Side-chain changes in a minibinder for a beta/gamma crystallin

The target is a beta/gamma crystallin 'Greek key' domain-containing protein from Monotremata.

Target sequence: MGKITFYEDRAFRGRCHQRSSDHSNLQAYFSHCNSIRVESGSWMVYERPNYLGGQYYLRPGDYPDYQHWMGLSDAVRSCCLIPSSSTHRIRLYEREDQKGQMVELSDDCPSLYDCFQLSEIPSISVLEGCWILYEMANFWGRQFLLRPGQYGHFLDWGAAHARAGSLRRVLDLH

Starting binder sequence: NNFSKKSRKMIKTIKKRAKKLIKQAKKAGNEVLAEEAEFLLEIVEGDKNDAEVEVAFKDLEDLEEALRRQ

Backbone model:
């Protein structure tokens, strides 16, 4: 079980609303969210209801404005608690539908280009744990949650392109 | 050619609106949004199918909404 608190105003001011688990539509509780406090668990927050739109990975800590979770605005409309795992394995494929050469990772990669000469990833297999895929190196740009499963095309993880720069494990850092 | 006529129109619309959005985001001091819009402009220059164009258009709409909300 996790604990996340959404505040209407920056610096943890104004009305707040707390969640311990997933919620598909936060619109009933607030119209804007300008700060977040994560007390426990790893969370994904979404700009639109039903886990759609921009998505942002939040570890335990204080986020005094939306720039701290790399958000583009004060829009937060859904959230989910990301399952923890002790093991992490992910495979990145040269071609769509898990075809061609592959590389397997079990640790964070701040630069896919420096490590593997990769700037695009057409398909992915997540074998163990959850991961955050970033468009750019050093955990920058749009973020995509990857749960265990098969992603035969970048559309399957919600992206408009196959570009990828970095990968981070979702860890249980208790 | 990988595009339908509808998708070719959408790509032109995306390019035009993304360029406008970049200017507006920079004027508003929102450099992260400007970078996202610049990236969107770059990705629509490549080969796309109809489904990919639709996702890119949704991304554009989301960025425009983010600017309106500031």
């Amino acid at each position: 079980m996790g604990k996340i608190t959404f505040y209407e105003d920056r610096a943890f001011r104004g009305r707040c609303h707390q969640r311990s688990s997933d919620h598909s539509n936060l619109q009933a509780y607030f119209s804007h969210c300008n700060s977040i406090r994560v007390e426990s668990g790893s969370w994904m927050v979404y700009e639109r209801p039903n886990y759609l739109g921009g998505q942002y990975y939040l570890r335990p800590g204080d986020y005094p404005d939306y720039q701290h979770w790399m958000g583009l605005s004060d829009a937060v409309r859904s959230c989910c608690l990301i399952p923890s795992s002790s093991t992490h394995r992910i495979r990145l494929y040269e071609r769509e539908d898990q075809k061609g050469q592959m590389v397997e990772l079990s640790d964070d990669c701040p630069s896919l280009y420096d490590c593997f000469q990769l700037s695009e990833i057409p398909s992915i297999s997540v074998l163990e744990g959850c991961w955050i895929l970033y468009e750019m190196a050093n955990f920058w740009g749009r973020q995509f949650l990857l749960r265990p499963g098969q992603y035969g095309h970048f559309l399957d993880w919600g992206a408009a392109h196959a570009r990828a720069g970095s990968l981070r494990r979702v860890l249980d850092l208790h | 050619n990988n595009f339908s006529k509808k998708s070719r129109k959408m790509i032109k619309t995306i390019k035009k609106r993304a360029k406008k959005l970049i200017k507006q985001a920079k004027k508003a001091g929102n450099e992260v949004l400007a970078e996202e819009a610049e990236f969107l402009l770059e990705i629509v220059e490549g080969d796309k199918n109809d489904a990919e164009v639709e996702v890119a258009f949704k991304d554009l709409e989301d960025l425009e909404e983010a600017l309106r909300r500031q």

Every structure and effect on binding described here is a computer prediction, not a measurement.

What does L33Y+A66L do to the starting binder, our first parent sequence?

Prediction: Predicted affinity falls sharply. In the parent, binder A66 rests against target L72, which binder L33 just grazes. The candidate has no reliable placement on the target. Larger side chains may crowd this leucine, but the pair does not separate their effects.

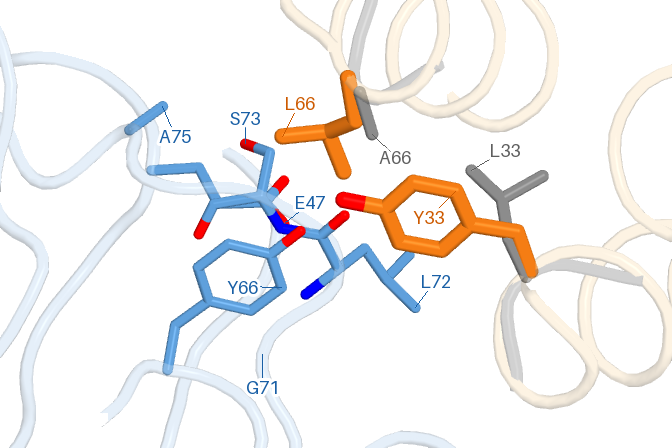
L33Y+A66L near target L72 and S73, with old side chains gray, new ones orange and target residues blue. Only one of the repeated predictions is pictured each time, with dashes for its possible hydrogen bonds; the text goes by what most predictions agree on, which may be fewer bonds.

How does E52A fare on the same parent?

Prediction: It is expected to hurt badly. Binder E52, in helix 3, hydrogen-bonds to target H153 and lies against target F154 and L155. Alanine has neither the polar end nor the reach, which may be why no convincing complex emerges.

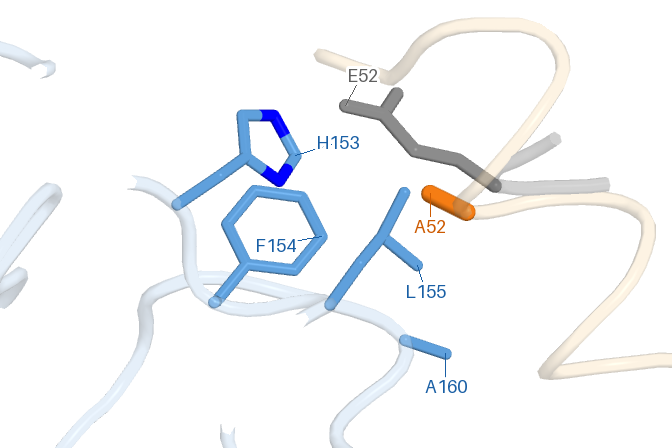
E52A beside target H153, F154 and L155.

What follows from the charge reversals E35K+K58E?

Prediction: Predicted affinity rises, and this candidate becomes the parent sequence. In helix 2, binder E35 has no lasting partner, whereas the new lysine lies against target W140. In helix 3, K58E removes a positive charge near target R48, although the glutamate makes little contact. Either the added packing or the reduced repulsion could account for the gain.

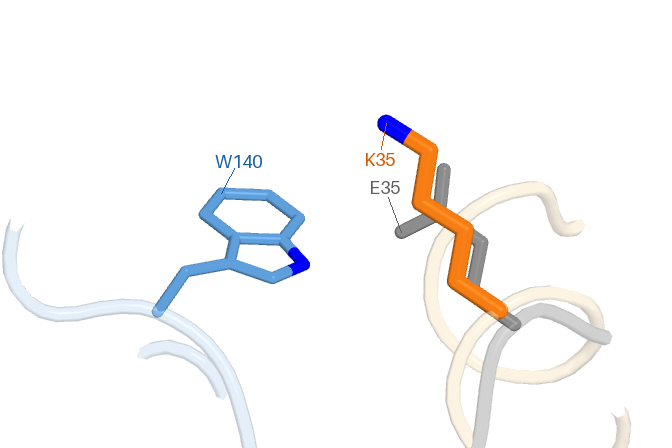
E35K beside target W140.

What is the effect of N30F+D59S+D62K+A66G?

Prediction: The set is predicted to diminish binding greatly. In the parent, binder D59 and D62 form salt bridges with target R142 and R48, respectively. The candidate cannot be placed with confidence. Removing both acids and putting lysine near an arginine is a plausible cause, though the other changes may contribute.

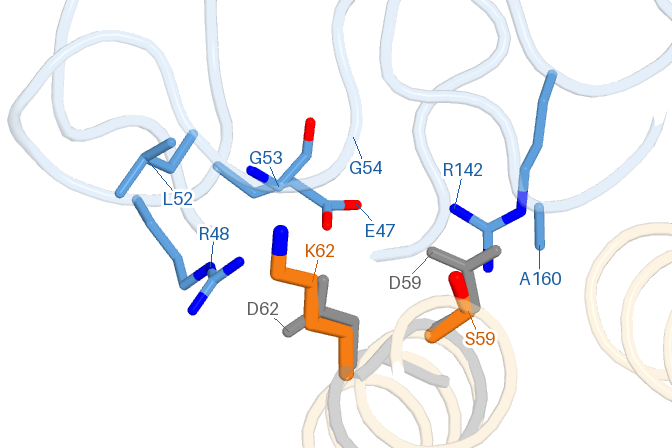
D59S+D62K with target E47, R48 and R142.

Does V55E alter binding?

Prediction: Predicted affinity drops steeply. Binder V55, in helix 3, nestles against target L155 and A160. Glutamate probably pays a high price for shedding water on this nonpolar patch, and no dependable bound arrangement appears.

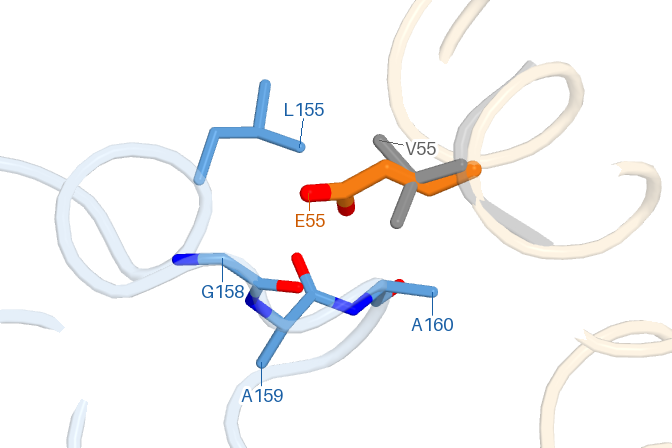
V55E near target L155 and A160.

What happens with F39K?

Prediction: This change is expected to hurt severely. From helix 2, the ring of binder F39 contacts target E135, M136, H161 and R163. With lysine, the binder's position becomes uncertain. A flexible, charged chain seems a poor substitute for a broad, flat ring, even with an acid nearby.

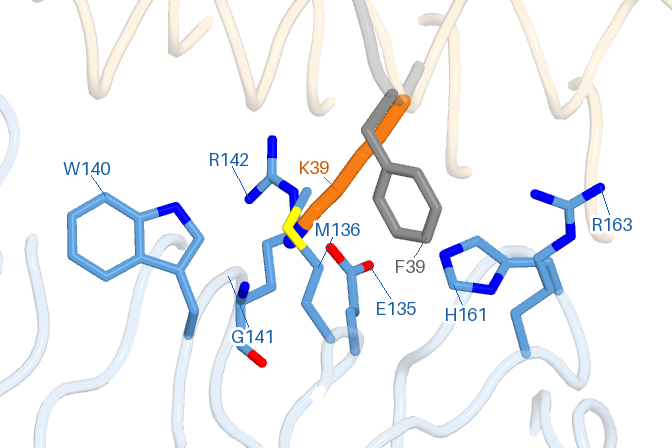
F39K among target E135, M136, H161 and R163.

How does F3L+E52A compare with the parent sequence?

Prediction: Predicted affinity falls. Binder position 3, in a loop, has no persistent target contact with either side chain. At binder position 52, alanine keeps target F154 but gives up target H153 and L155. That smaller footprint is the likelier explanation.

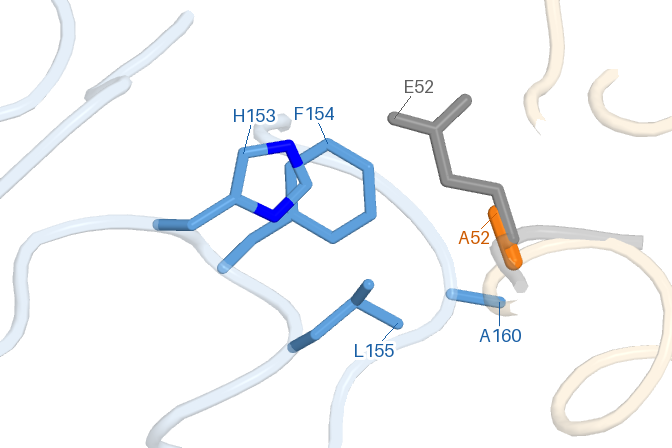
E52A with target H153, F154, L155 and A160.

And what about F3L+E36Q+E52A+L63Y?

Prediction: The combination is predicted to boost binding greatly, and all four changes enter the parent sequence. Binder L63 only skims target L72 and R142, while tyrosine presses against both and hydrogen-bonds to the arginine. E36Q gives up a salt bridge to target R142 and contact with target L72, but it still lies against the arginine and removes a negative charge near target E135.

Elsewhere, binder N30 gains a hydrogen bond to the backbone of target L72, and binder L33 settles against that leucine. Binder V55 and D59 lose their packing with target L155 and R142, respectively. Since F3L+E52A alone is unfavorable, the gain probably comes from E36Q, L63Y or both.

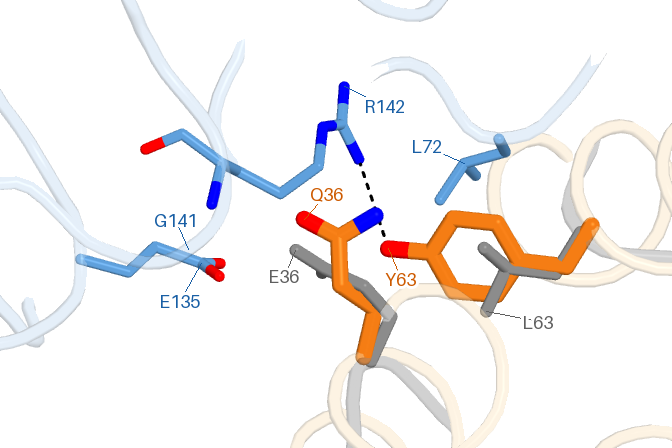
E36Q+L63Y with target L72, E135 and R142.

Where does F39E+A51L+V55G+D62N lead?

Prediction: Predicted affinity falls a long way, and no credible complex forms. The binder loses its ring near target M136, its valine against target A160 and its acid paired with target R48, while gaining bulk near target L155. Any of these could matter.

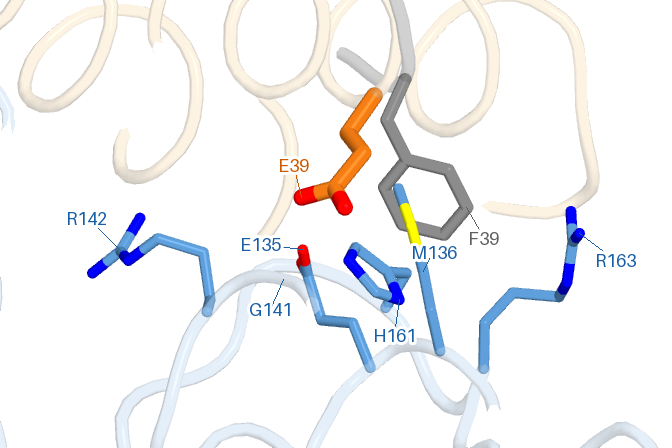
F39E among target E135, M136, H161 and R163.

What does the single change D47L do?

Prediction: It is expected to help, and it joins the parent sequence. Binder position 47 sits in the loop between helices 2 and 3. Aspartate there brushes target F154, and leucine just reaches target A160. Such faint contacts do not explain the improvement.

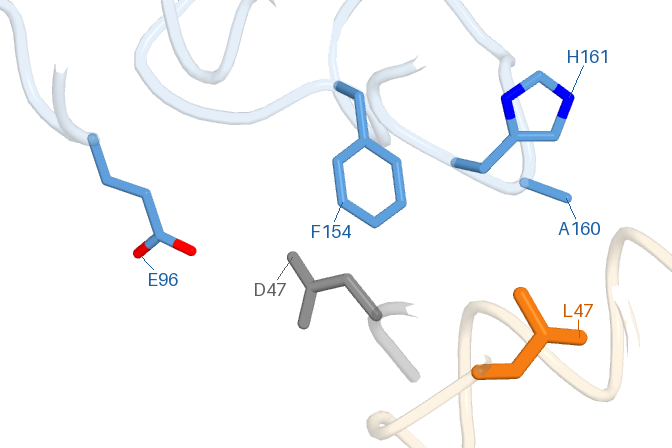
D47L near target F154, A160 and H161.

How does the binder respond to D59Q?

Prediction: A large fall in predicted affinity follows. Binder D59, in helix 3, makes a salt bridge with target R142. Glutamine is longer and neutral, and it leaves the binder without a settled position. This isolated change suggests that the charge or short reach of aspartate matters.

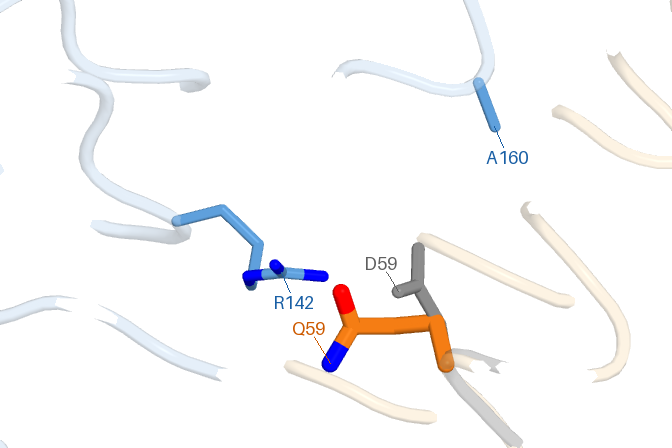
D59Q beside target R142 and A160.

What comes of F39P+E42Y+A51T+D59N?

Prediction: Together they are predicted to diminish binding sharply, with no trustworthy placement. The acids pairing with target R163 and R142 disappear, as does the binder's F39 ring, and threonine replaces the alanine against target L155. Proline may also distort helix 2, so the blame cannot be assigned to one change.

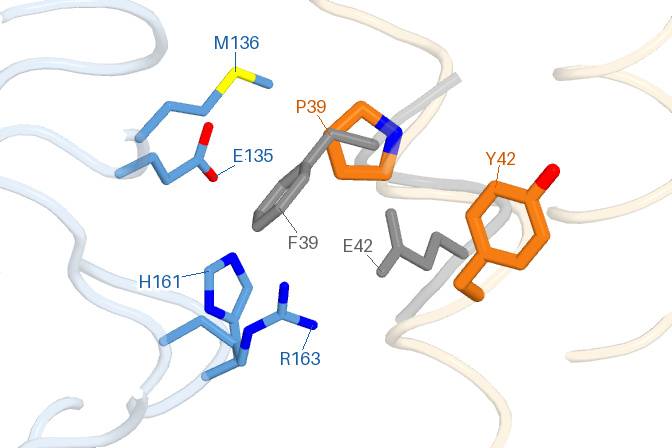
F39P+E42Y near target M136, H161 and R163.

How does K9I+A51E+D59W+Y63L turn out?

Prediction: Predicted affinity falls far below the parent's. Binder W59 lies against target R142 but cannot replace the salt bridge. Y63L loses the hydrogen bond to that arginine and most contact with target L72, and binder Q36 shifts its packing from the arginine to the leucine. Binder position 51 still meets target L155, while position 9 has no stable contact. A weaker hold on target R142 is a reasonable inference.

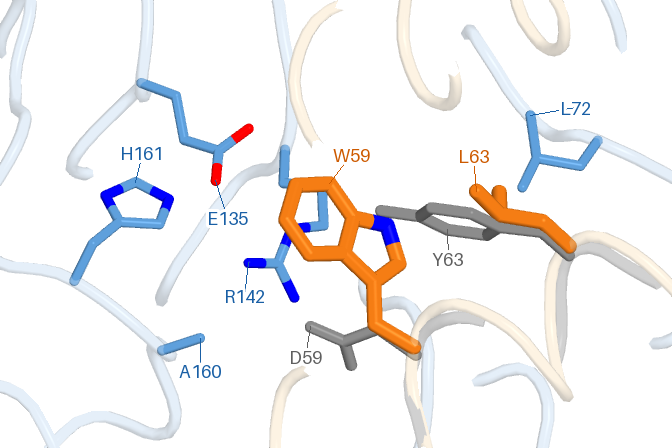
D59W+Y63L with target L72 and R142.

What if the candidate carries V32Y+A52Y?

Prediction: The pair is expected to hurt greatly. Binder V32 fits against target M70, L72 and W140, and binder A52 against target F154. No clear binding arrangement remains, perhaps because tyrosine is too bulky for one or both sites.

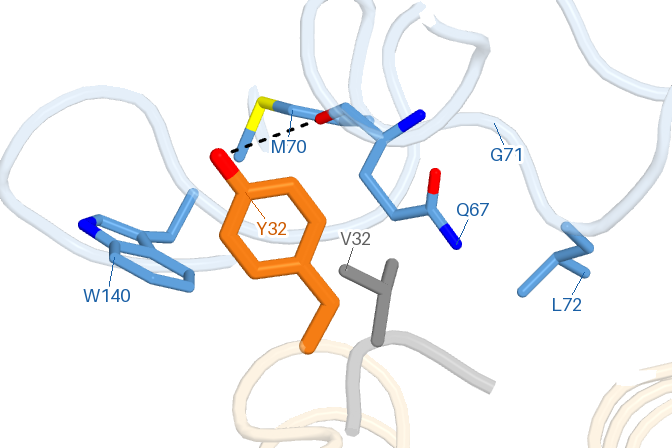
V32Y near target M70, L72 and W140.

What is the result of N49G+A52S+A66K+R69P?

Prediction: Predicted affinity drops heavily. Binder K66 gains a salt bridge with target E47, and binder S52 a hydrogen bond to the backbone of target A160. However, R69P removes a salt bridge with target D74, a hydrogen bond to the backbone of target S31, and packing against target S73 and A75. Binder D62 also loses its bridge to target R48, and N49G drops only marginal contacts. The losses appear to outweigh the gains.

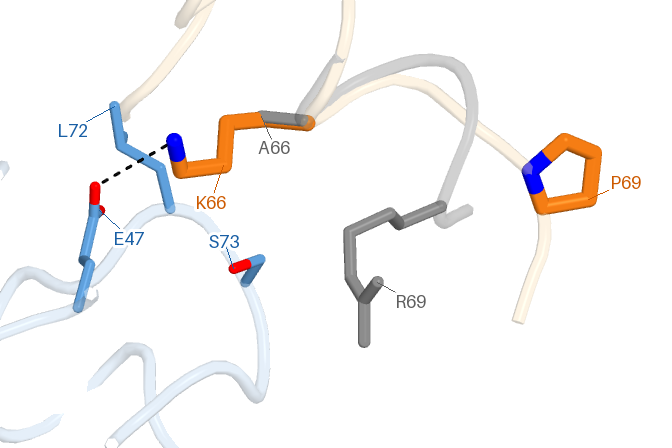
A66K+R69P with target E47, L72 and S73.

How does K35W+A52V+D62T+R69E perform?

Prediction: It is predicted to diminish binding severely, and the complex is poorly defined. R69E puts an acid where arginine pairs with target D74, and D62T removes the partner of target R48. Mismatched charge is a plausible cause, although added bulk beside target W140 and F154 may also count.

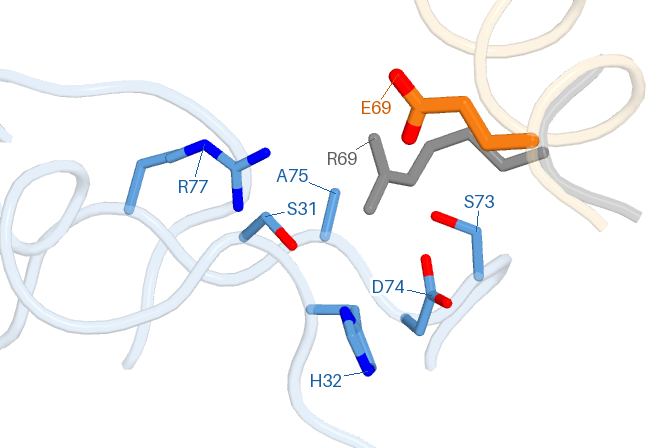
R69E near target S31, D74 and R77.

What does A66L do alone?

Prediction: Predicted affinity falls sharply. Binder A66, in helix 3, sits against target L72, and with leucine the binder finds no reliable position. A branched side chain may not fit here. Lysine does find room in another poorly ranked candidate, so shape may matter as well as size.

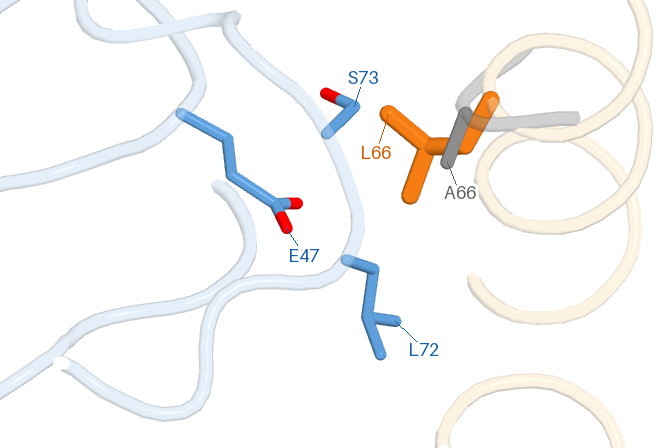
A66L beside target E47, L72 and S73.

The best candidate overall carries F3L+E35K+E36Q+D47L+E52A+K58E+L63Y. Its modelled interface is confident, and its predicted affinity is far above that of the starting binder.

Final binder sequence: NNLSKKSRKMIKTIKKRAKKLIKQAKKAGNEVLAKQAEFLLEIVEGLKNDAAVEVAFEDLEDYEEALRRQ

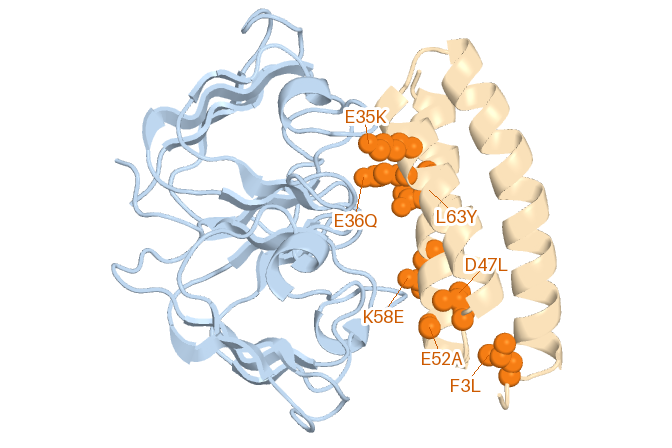
The final complex, with the target pale blue, the binder pale orange and side chains that differ from the start as orange spheres.

The predictions favor a binder that presents nonpolar side chains and matched charges along helices 2 and 3. On helix 2, they favor the aromatic F39 against target E135, M136, H161 and R163. The best candidate also has a compact V32 by target L72, K35 along target W140, a neutral Q36 by target R142, and E42 paired with target R163, though none of these is tested alone. In the connecting loop, leucine is preferred to aspartate at binder position 47.

On helix 3, the predictions favor a nonpolar V55 against target A160, an acidic D59 at target R142 and a small A66 against target L72. Combined changes also support binder Y63 spanning target L72 and R142, binder D62 pairing with target R48, and binder R69 pairing with target D74. Alanine at binder position 52 is carried along without evidence that it helps. The changes to avoid are those that put charge at binder positions 39 or 55, enlarge position 66 to leucine, or remove the salt bridges of helix 3.